Substitutions in a nanobody directed at an NADPH-dependent FMN reductase

The target is an NADPH-dependent FMN reductase from Bacillaceae: MKIAVISGTLVGSKPAVLAIQAVERLKQKNIEVVYINFKDYEFEFCDGRSIEEYNKDTKDLICLLEDVQGFIISTSILHGLIPGILKNFFEVMPMSIFRNKIFGYIASAGNEKHYLAIEYSLKPLASYLNAISLPKYVLSLSSDFNKSGEIINEGIVTEIEELVNNIIHTASNISA

The starting binder is a nanobody, numbered sequentially along its chain: EVQLVESGGGLVQAGGSLRLSCVASGISLSRKLTAWYRQPPGNERDWVATIDNQIIVYADSVKGRFTVSRDNAKNTLYLQMNSLEPEDTATYYCWDNKYDIWGQGTLVTVSS

A model of the two together, with the target as the first chain:
Amino acid sequence: MKIAVISGTLVGSKPAVLAIQAVERLKQKNIEVVYINFKDYEFEFCDGRSIEEYNKDTKDLICLLEDVQGFIISTSILHGLIPGILKNFFEVMPMSIFRNKIFGYIASAGNEKHYLAIEYSLKPLASYLNAISLPKYVLSLSSDFNKSGEIINEGIVTEIEELVNNIIHTASNISA
Amino acid sequence: EVQLVESGGGLVQAGGSLRLSCVASGISLSRKLTAWYRQPPGNERDWVATIDNQIIVYADSVKGRFTVSRDNAKNTLYLQMNSLEPEDTATYYCWDNKYDIWGQGTLVTVSS
Repeated sequence: MKIAVISGTLVGSKPAVLAIQAVERLKQKNIEVVYINFKDYEFEFCDGRSIEEYNKDTKDLICLLEDVQGFIISTSILHGLIPGILKNFFEVMPMSIFRNKIFGYIASAGNEKHYLAIEYSLKPLASYLNAISLPKYVLSLSSDFNKSGEIINEGIVTEIEELVNNIIHTASNISA
Repeated sequence: EVQLVESGGGLVQAGGSLRLSCVASGISLSRKLTAWYRQPPGNERDWVATIDNQIIVYADSVKGRFTVSRDNAKNTLYLQMNSLEPEDTATYYCWDNKYDIWGQGTLVTVSS
């Protein structure tokens, strides 16, 4: 079983901190992990060109992700919505990468009401891509972190562990 | 071709310090997700710390005592271990995410 963990933003460090927690929980359960941090990639905007015409970074992502059974997407919420780079990622990647795959979500937000970006943006997008969203997700707030960016609310780590358990369980039942 | 080689392990008294090195060849550690793990004798491999670009995340058991750093010019990941305790006794491994490879490990023994 192979699970992708995506730090799906260019803004802030908290999404990567949370993503790393998910990576380590997956590795503890002997799951093969593909970790993607968007800060390490030079994305081009979706402009209608064929896949072969995109840069090496884009084509490398396609190769890395085509055999993945599930995605844990860790992102920031910017102005109440998902970051533009995350939206562009979903526009550029072939839909076949996502079809029948399991999506789990982690968001770093400034406000509890930002769960709406998950419910009204990410989940409908996943449904359009024929992906299966886990109903439970992790929403972290600034108060869950100290000034150094470390998680101080252990409840968030527990929720990430539960999310990891849920994606493994769901992906195993679909493959079986 | 692609290798990770750990070094710097040894015997140290409780309260002491050690610095481990992980030298990479055939890959660049710059800006990549890499990690330290350890395997205590007769036990499962435990996570120690992960670095992703400038972001470092530590396991709770080592937080405040261990420090990760990276020297891009030497393509080397470091683990500075302070205030060592007998339960820190383990073989320490570095791991690279991109190639999913491990080093051979370096043994650290902390005596009481």

All structures and binding effects described here are computed, not measured.

The first design combines L33V, T50S, N97G and D100S, and its predicted recognition of the target is far poorer than that of the starting binder, the initial baseline. In the baseline, Leu33 of CDR1 rests on target Tyr35, and Asn97 of CDR3 hydrogen-bonds to that tyrosine's backbone. Thr50 of CDR2 touches target Ile20 and hydrogen-bonds to Glu24, while Asp100 lies near the like-charged target Glu32. The variant has no dependable modelled arrangement. Shrinking several contact residues together may remove too much surface, but no single substitution can be blamed.

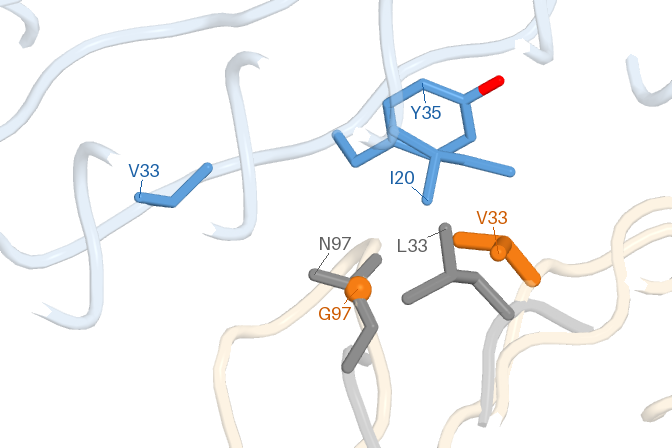
N97G and L33V near target Ile20, Val33 and Tyr35, with old side chains in gray, new ones in orange and target residues in blue. These views use one predicted model apiece and draw its polar contacts as dashes; the discussion ignores those that don't recur across predictions.

Against the baseline, V57F is predicted to leave the nanobody a much poorer binder. Val57, in CDR2, lies against Val17 and Ile20 on a target helix. With phenylalanine there, the complex cannot be modelled with confidence. The ring is hydrophobic like its neighbours, but is probably too bulky for the space valine occupies.

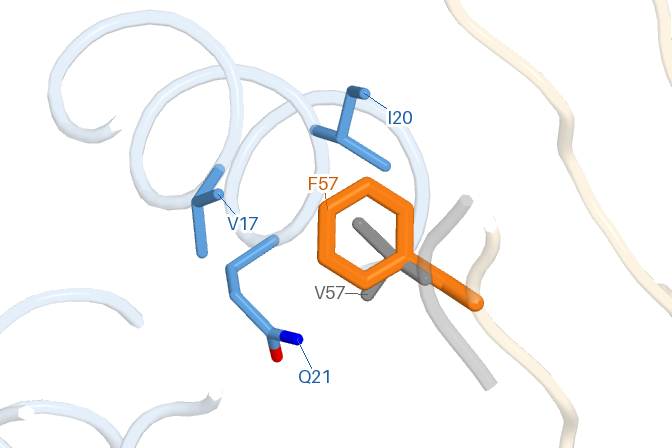
V57F beside target Val17, Ile20 and Gln21.

After L33I and N97H, computed binding of the target deteriorates. Ile33 still meets target Tyr35, and His97 keeps the backbone hydrogen bond while also leaning on that residue. Elsewhere, binder Thr50 loses its bond to target Glu24, binder Asp52 loses its packing against Tyr35, and framework Tyr37 trades packing on target Lys27 for a hydrogen bond. The contacts of the substituted residues do not explain the decline.

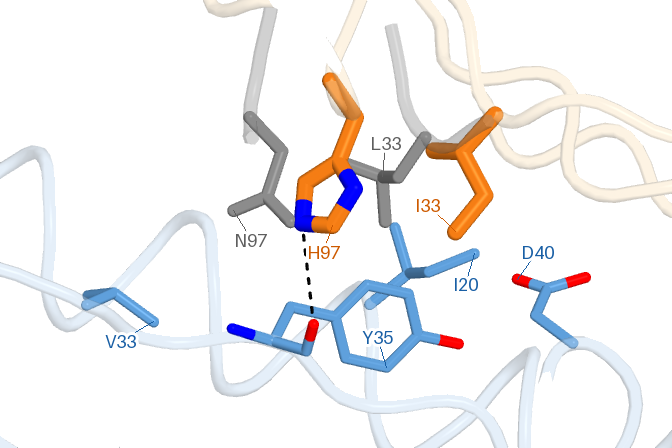
L33I and N97H with target Ile20, Val33, Tyr35 and Asp40.

With D52F and N97H in place, binding is predicted to be far weaker than for the baseline, and no reliable complex emerges. Asp52, in CDR2, hydrogen-bonds to target Tyr35 and Asn37, although it sits near the like-charged Asp40. Phenylalanine removes that repulsion but cannot make the bonds, and it needs more room. Since the previous design retains a modelled interface with His97, suspicion falls mainly on D52F.

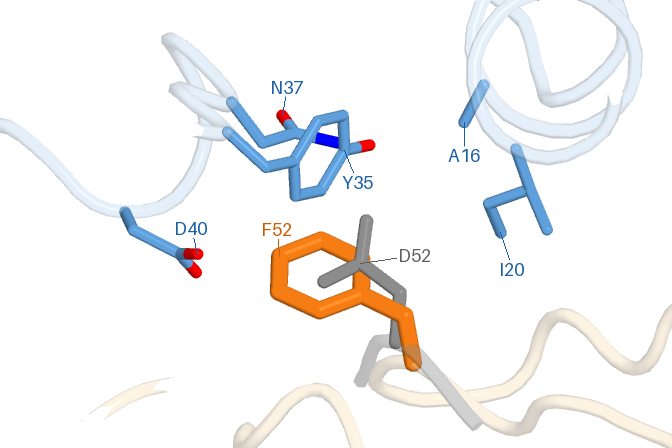
D52F among target Ala16, Ile20, Tyr35, Asn37 and Asp40.

When V57S is put into the binder, predicted affinity falls steeply, and the nanobody finds no convincing placement. Serine is small and polar, a poor substitute for valine against target Val17 and Ile20. Together with V57F, this suggests that the site needs nonpolar surface of closely limited size.

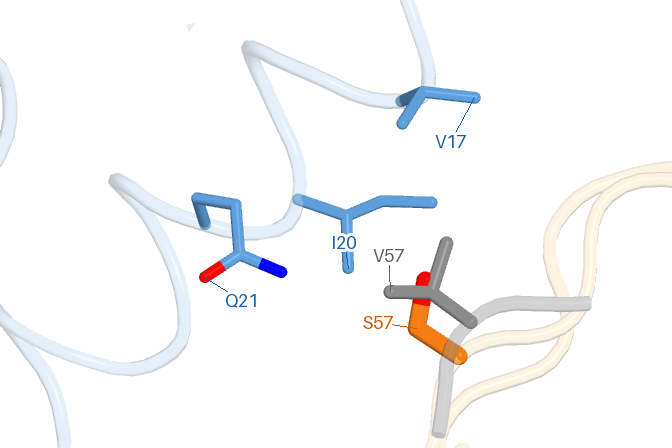
V57S beside target Val17, Ile20 and Gln21.

In the L33I variant, predicted recognition of the target is better, and this design becomes the baseline. Isoleucine, branched closer to the backbone, contacts target Tyr35 as leucine does. Framework Tyr37 gains contact with target Glu24, and framework Trp47 with target Ile20, so a subtle reseating may account for the benefit. The changes seen at binder Thr50, Asp52 and Tyr37 in the L33I and N97H design recur here, so they are unlikely to explain its decline. The comparison instead identifies N97H as the costly substitution in that pair.

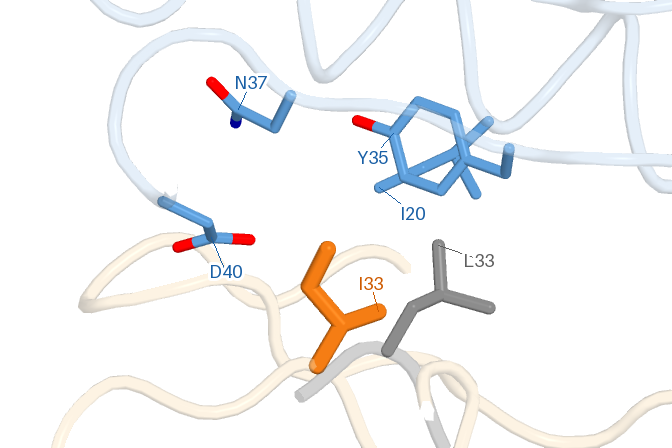
L33I with target Ile20, Tyr35, Asn37 and Asp40.

Against this baseline, T50S and D52S are predicted to make a far poorer binder, with no well-defined position on the target. Serine lacks the methyl group with which Thr50 may engage target Ile20, and it is probably too short to reproduce the hydrogen bonds from Asp52 to target Tyr35 and Asn37. Either loss could be responsible.

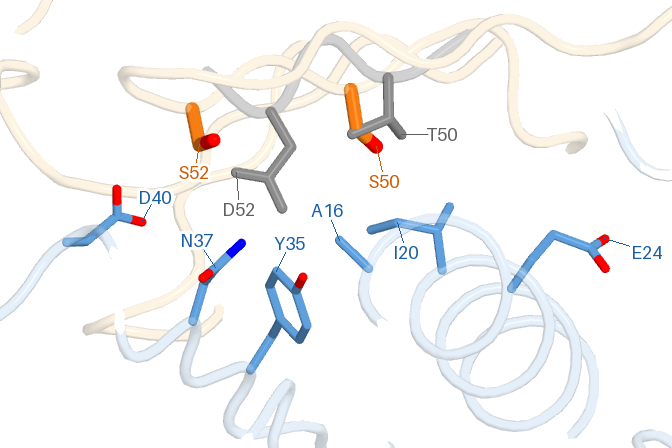
D52S and T50S with target Ala16, Ile20, Glu24, Tyr35, Asn37 and Asp40.

Modelled binding improves after N53H and I55V, both in CDR2, and the pair is carried forward. Asn53 only grazes target Asn37, Lys39 and Asp40, whereas His53 lies against Lys39 and hydrogen-bonds to Asp40. An imidazole offers both a flat face and a hydrogen-bond donor, which plausibly suits these charged neighbours. Val55 keeps the contact of Ile55 with target Ser13 and adds Val17. The shares of the two substitutions cannot be separated.

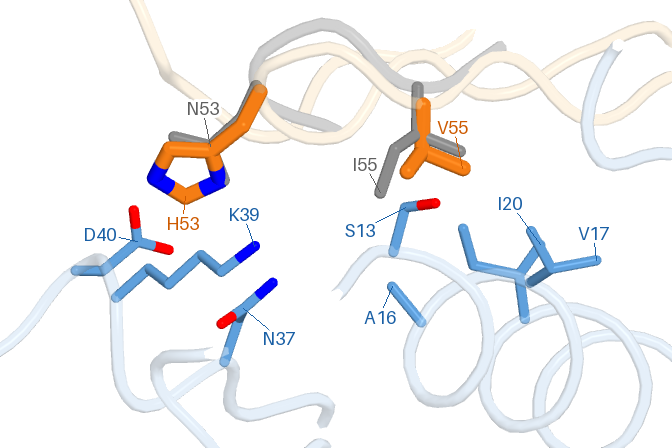
I55V and N53H with target Ser13, Ala16, Val17, Lys39 and Asp40.

With S30G and I33Y in place, predicted binding is stronger than for the baseline, which this design replaces. Position 30 has no persistent target contact before or after. Ile33 reaches only target Tyr35, but Tyr33 also spans to Ile20 and Val23 and hydrogen-bonds to Glu24, bridging a strand and a helix. Binder Lys32, Tyr37 and Val55 pick up contacts with target Asp40, Lys27 and Ala16, respectively. The tyrosine is the likelier source of the gain, though glycine could help by changing the loop's shape.

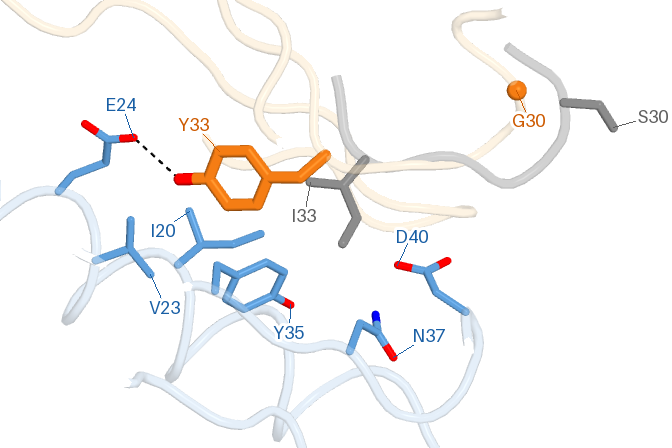
I33Y and S30G with target Ile20, Val23, Glu24 and Tyr35.

When Y33K, H53L, V55H and N97Y enter the binder together, predicted affinity drops sharply and the binding geometry becomes uncertain. Lysine puts a charge where the Tyr33 ring covers hydrophobic target residues, and leucine cannot keep the His53 bond to target Asp40. Histidine brings polar bulk to the Val55 site, and tyrosine enlarges the residue next to target Tyr35. The result gives no verdict on any one of them.

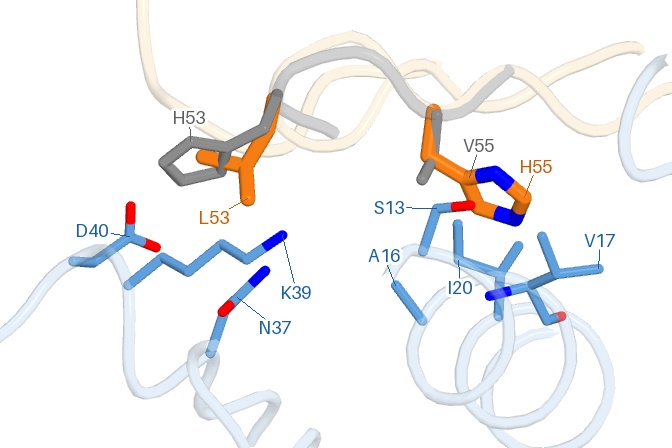
V55H and H53L, laid onto the earlier design's pose, with target Ser13, Ala16, Val17, Lys39 and Asp40.

In the I56K variant, predicted recognition is essentially intact, and the baseline is kept. Neither isoleucine nor lysine at this CDR2 position makes lasting contact with the target, although the flanking Val55 and Val57 both do. Framework Asp60 comes near the like-charged target Glu154 without evident cost. The side chain at 56 presumably points away from the interface.

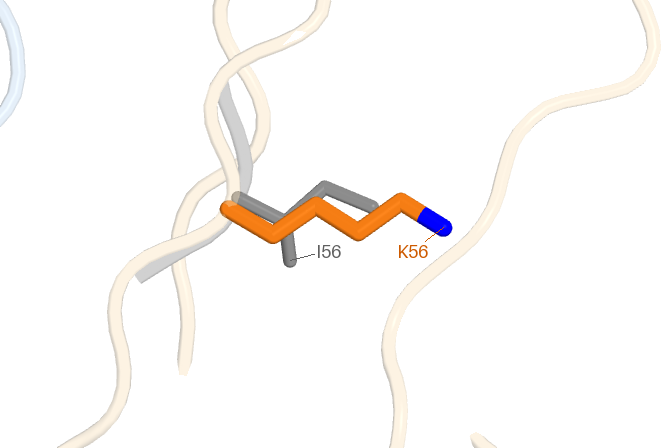
I56K, with no target residue close enough to be drawn.

Against the baseline, the combination of Y33F, D52V, V57I and N97F is expected to bind far more poorly, and it yields no trustworthy complex. Phe33 lacks the hydroxyl that bonds to target Glu24, and Val52 cannot bond to target Tyr35 or Asn37. Ile57 adds bulk at a seemingly tight site, and Phe97 replaces an amide beside Tyr35 with a ring. The added hydrophobicity apparently does not make up for the polar groups removed, though the individual effects are unknown.

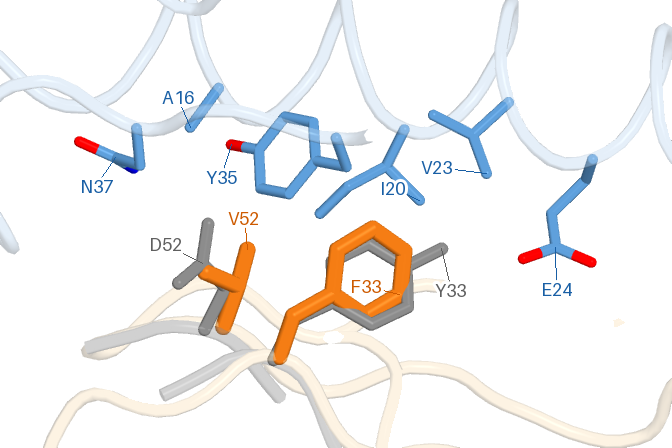
Y33F and D52V with target Ile20, Val23, Glu24, Tyr35 and Asn37.

After S28T, K32G, Q54D and N97Y, computed binding improves, and all four join the baseline. Position 28 stays off the target, and Gly32 gives up the contact of Lys32 with target Asp40. Asp54 forms a salt bridge with target Lys39, where Gln54 has no steady partner. Asn97 by now merely touches target Tyr35, whereas Tyr97 lies along Val34 and Tyr35 and hydrogen-bonds to the Tyr35 backbone. In addition, binder Lys63 bonds to the backbone of target Ile151, and binder Trp95 meets target Lys27. The salt bridge and the new tyrosine are plausible contributors, neither tested alone. N97Y, also present in an earlier unfavorable combination, is evidently acceptable in this setting.

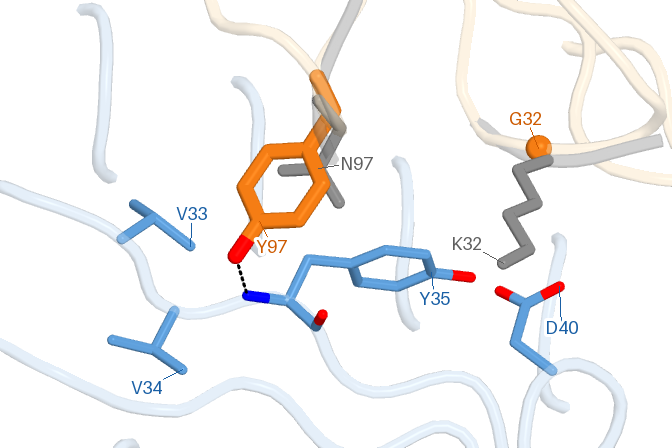
N97Y and K32G with target Val33, Val34, Tyr35 and Asp40.

With Y33V and V57M in place, modelled binding is far weaker than for the baseline. Val33 retains only target Tyr35, giving up Ile20, Val23 and the bond to Glu24. Met57 still touches target Val17 and Ile20 but loses Gln21, which Val57 reaches in the baseline. Binder Tyr37, Asp52 and Val55 also shed contacts. New interactions appear, from binder Arg31 to target Asp40 and Asp57 and from binder Asp54 to target Ser13, but these peripheral gains seem unable to replace the central packing.

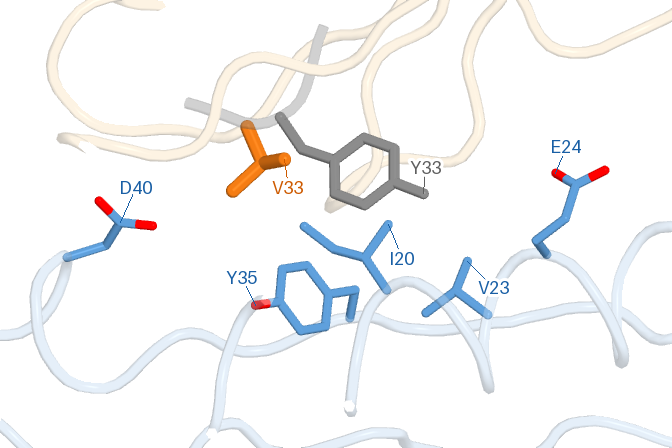
Y33V with target Ile20, Val23, Glu24, Tyr35 and Asp40.

When Y33F and V55I are introduced, predicted affinity falls. Ile55 touches the same target residues as Val55: Ser13, Ala16 and Val17. Phe33, however, keeps only Tyr35, losing Ile20 and Val23 along with the Glu24 hydrogen bond, although binder Thr50 regains its own bond to Glu24. Position 33 is therefore the likelier cause, and the tyrosine hydroxyl may serve to hold the ring against the helix.

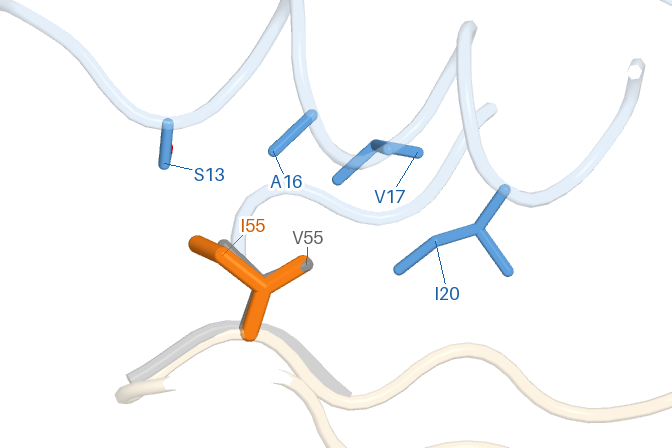
V55I with target Ser13, Ala16, Val17 and Ile20.

In the Y58V variant, predicted recognition is about the same, and the substitution is not adopted. Tyr58, in CDR2, only brushes target Gln21 and Glu150, and valine makes no sustained contact. The ring appears to contribute little at this edge of the interface.

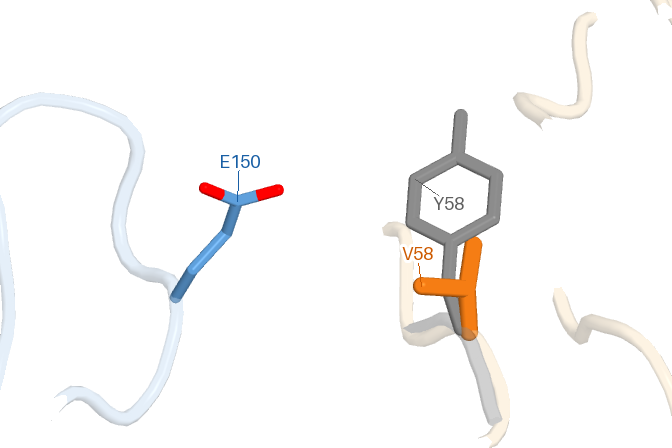
Y58V near target Glu150.

The best design overall carries S28T, S30G, K32G, L33Y, N53H, Q54D, I55V and N97Y. It has a confidently modelled interface and is predicted to bind far better than the starting nanobody.

Its sequence is: EVQLVESGGGLVQAGGSLRLSCVASGITLGRGYTAWYRQPPGNERDWVATIDHDVIVYADSVKGRFTVSRDNAKNTLYLQMNSLEPEDTATYYCWDYKYDIWGQGTLVTVSS

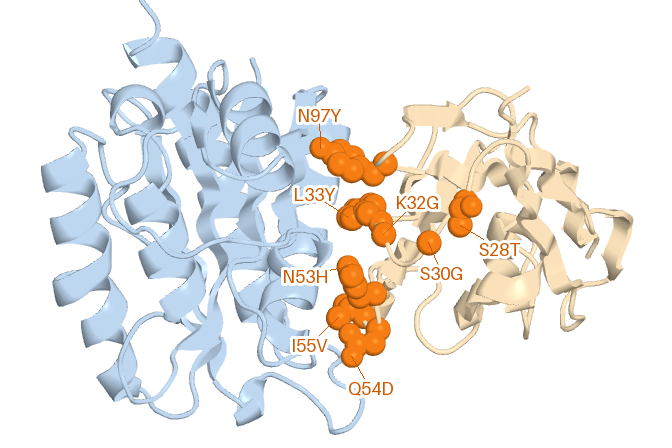
The whole final complex, with the target in pale blue, the binder in pale orange and side chains that differ from the start as orange spheres.

For this target, the predictions favor a binder that covers both the helix bearing Val17, Ile20 and Glu24 and the strand bearing Tyr35. Tyrosine at binder position 33 links the two, with a ring for the hydrophobic surface and a hydroxyl for Glu24. Compact side chains suit the helix: valine at 57, valine or possibly isoleucine at 55, and threonine at 50. Along the strand, the preferred residues are Asp52, hydrogen-bonded to target Tyr35 and Asn37, and Tyr97, which combines packing with a backbone bond. Binder His53 and Asp54 complement target Asp40 and Lys39, while binder Tyr37, Trp47 and Trp95 support the contact around target Glu24 and Lys27.

The predictions argue against phenylalanine or serine at 57 and histidine at 97. They also disfavor replacing Tyr33 or Asp52, though that evidence comes from combined substitutions. Positions 56 and 58 appear tolerant, and the changes tried there bring no predicted gain.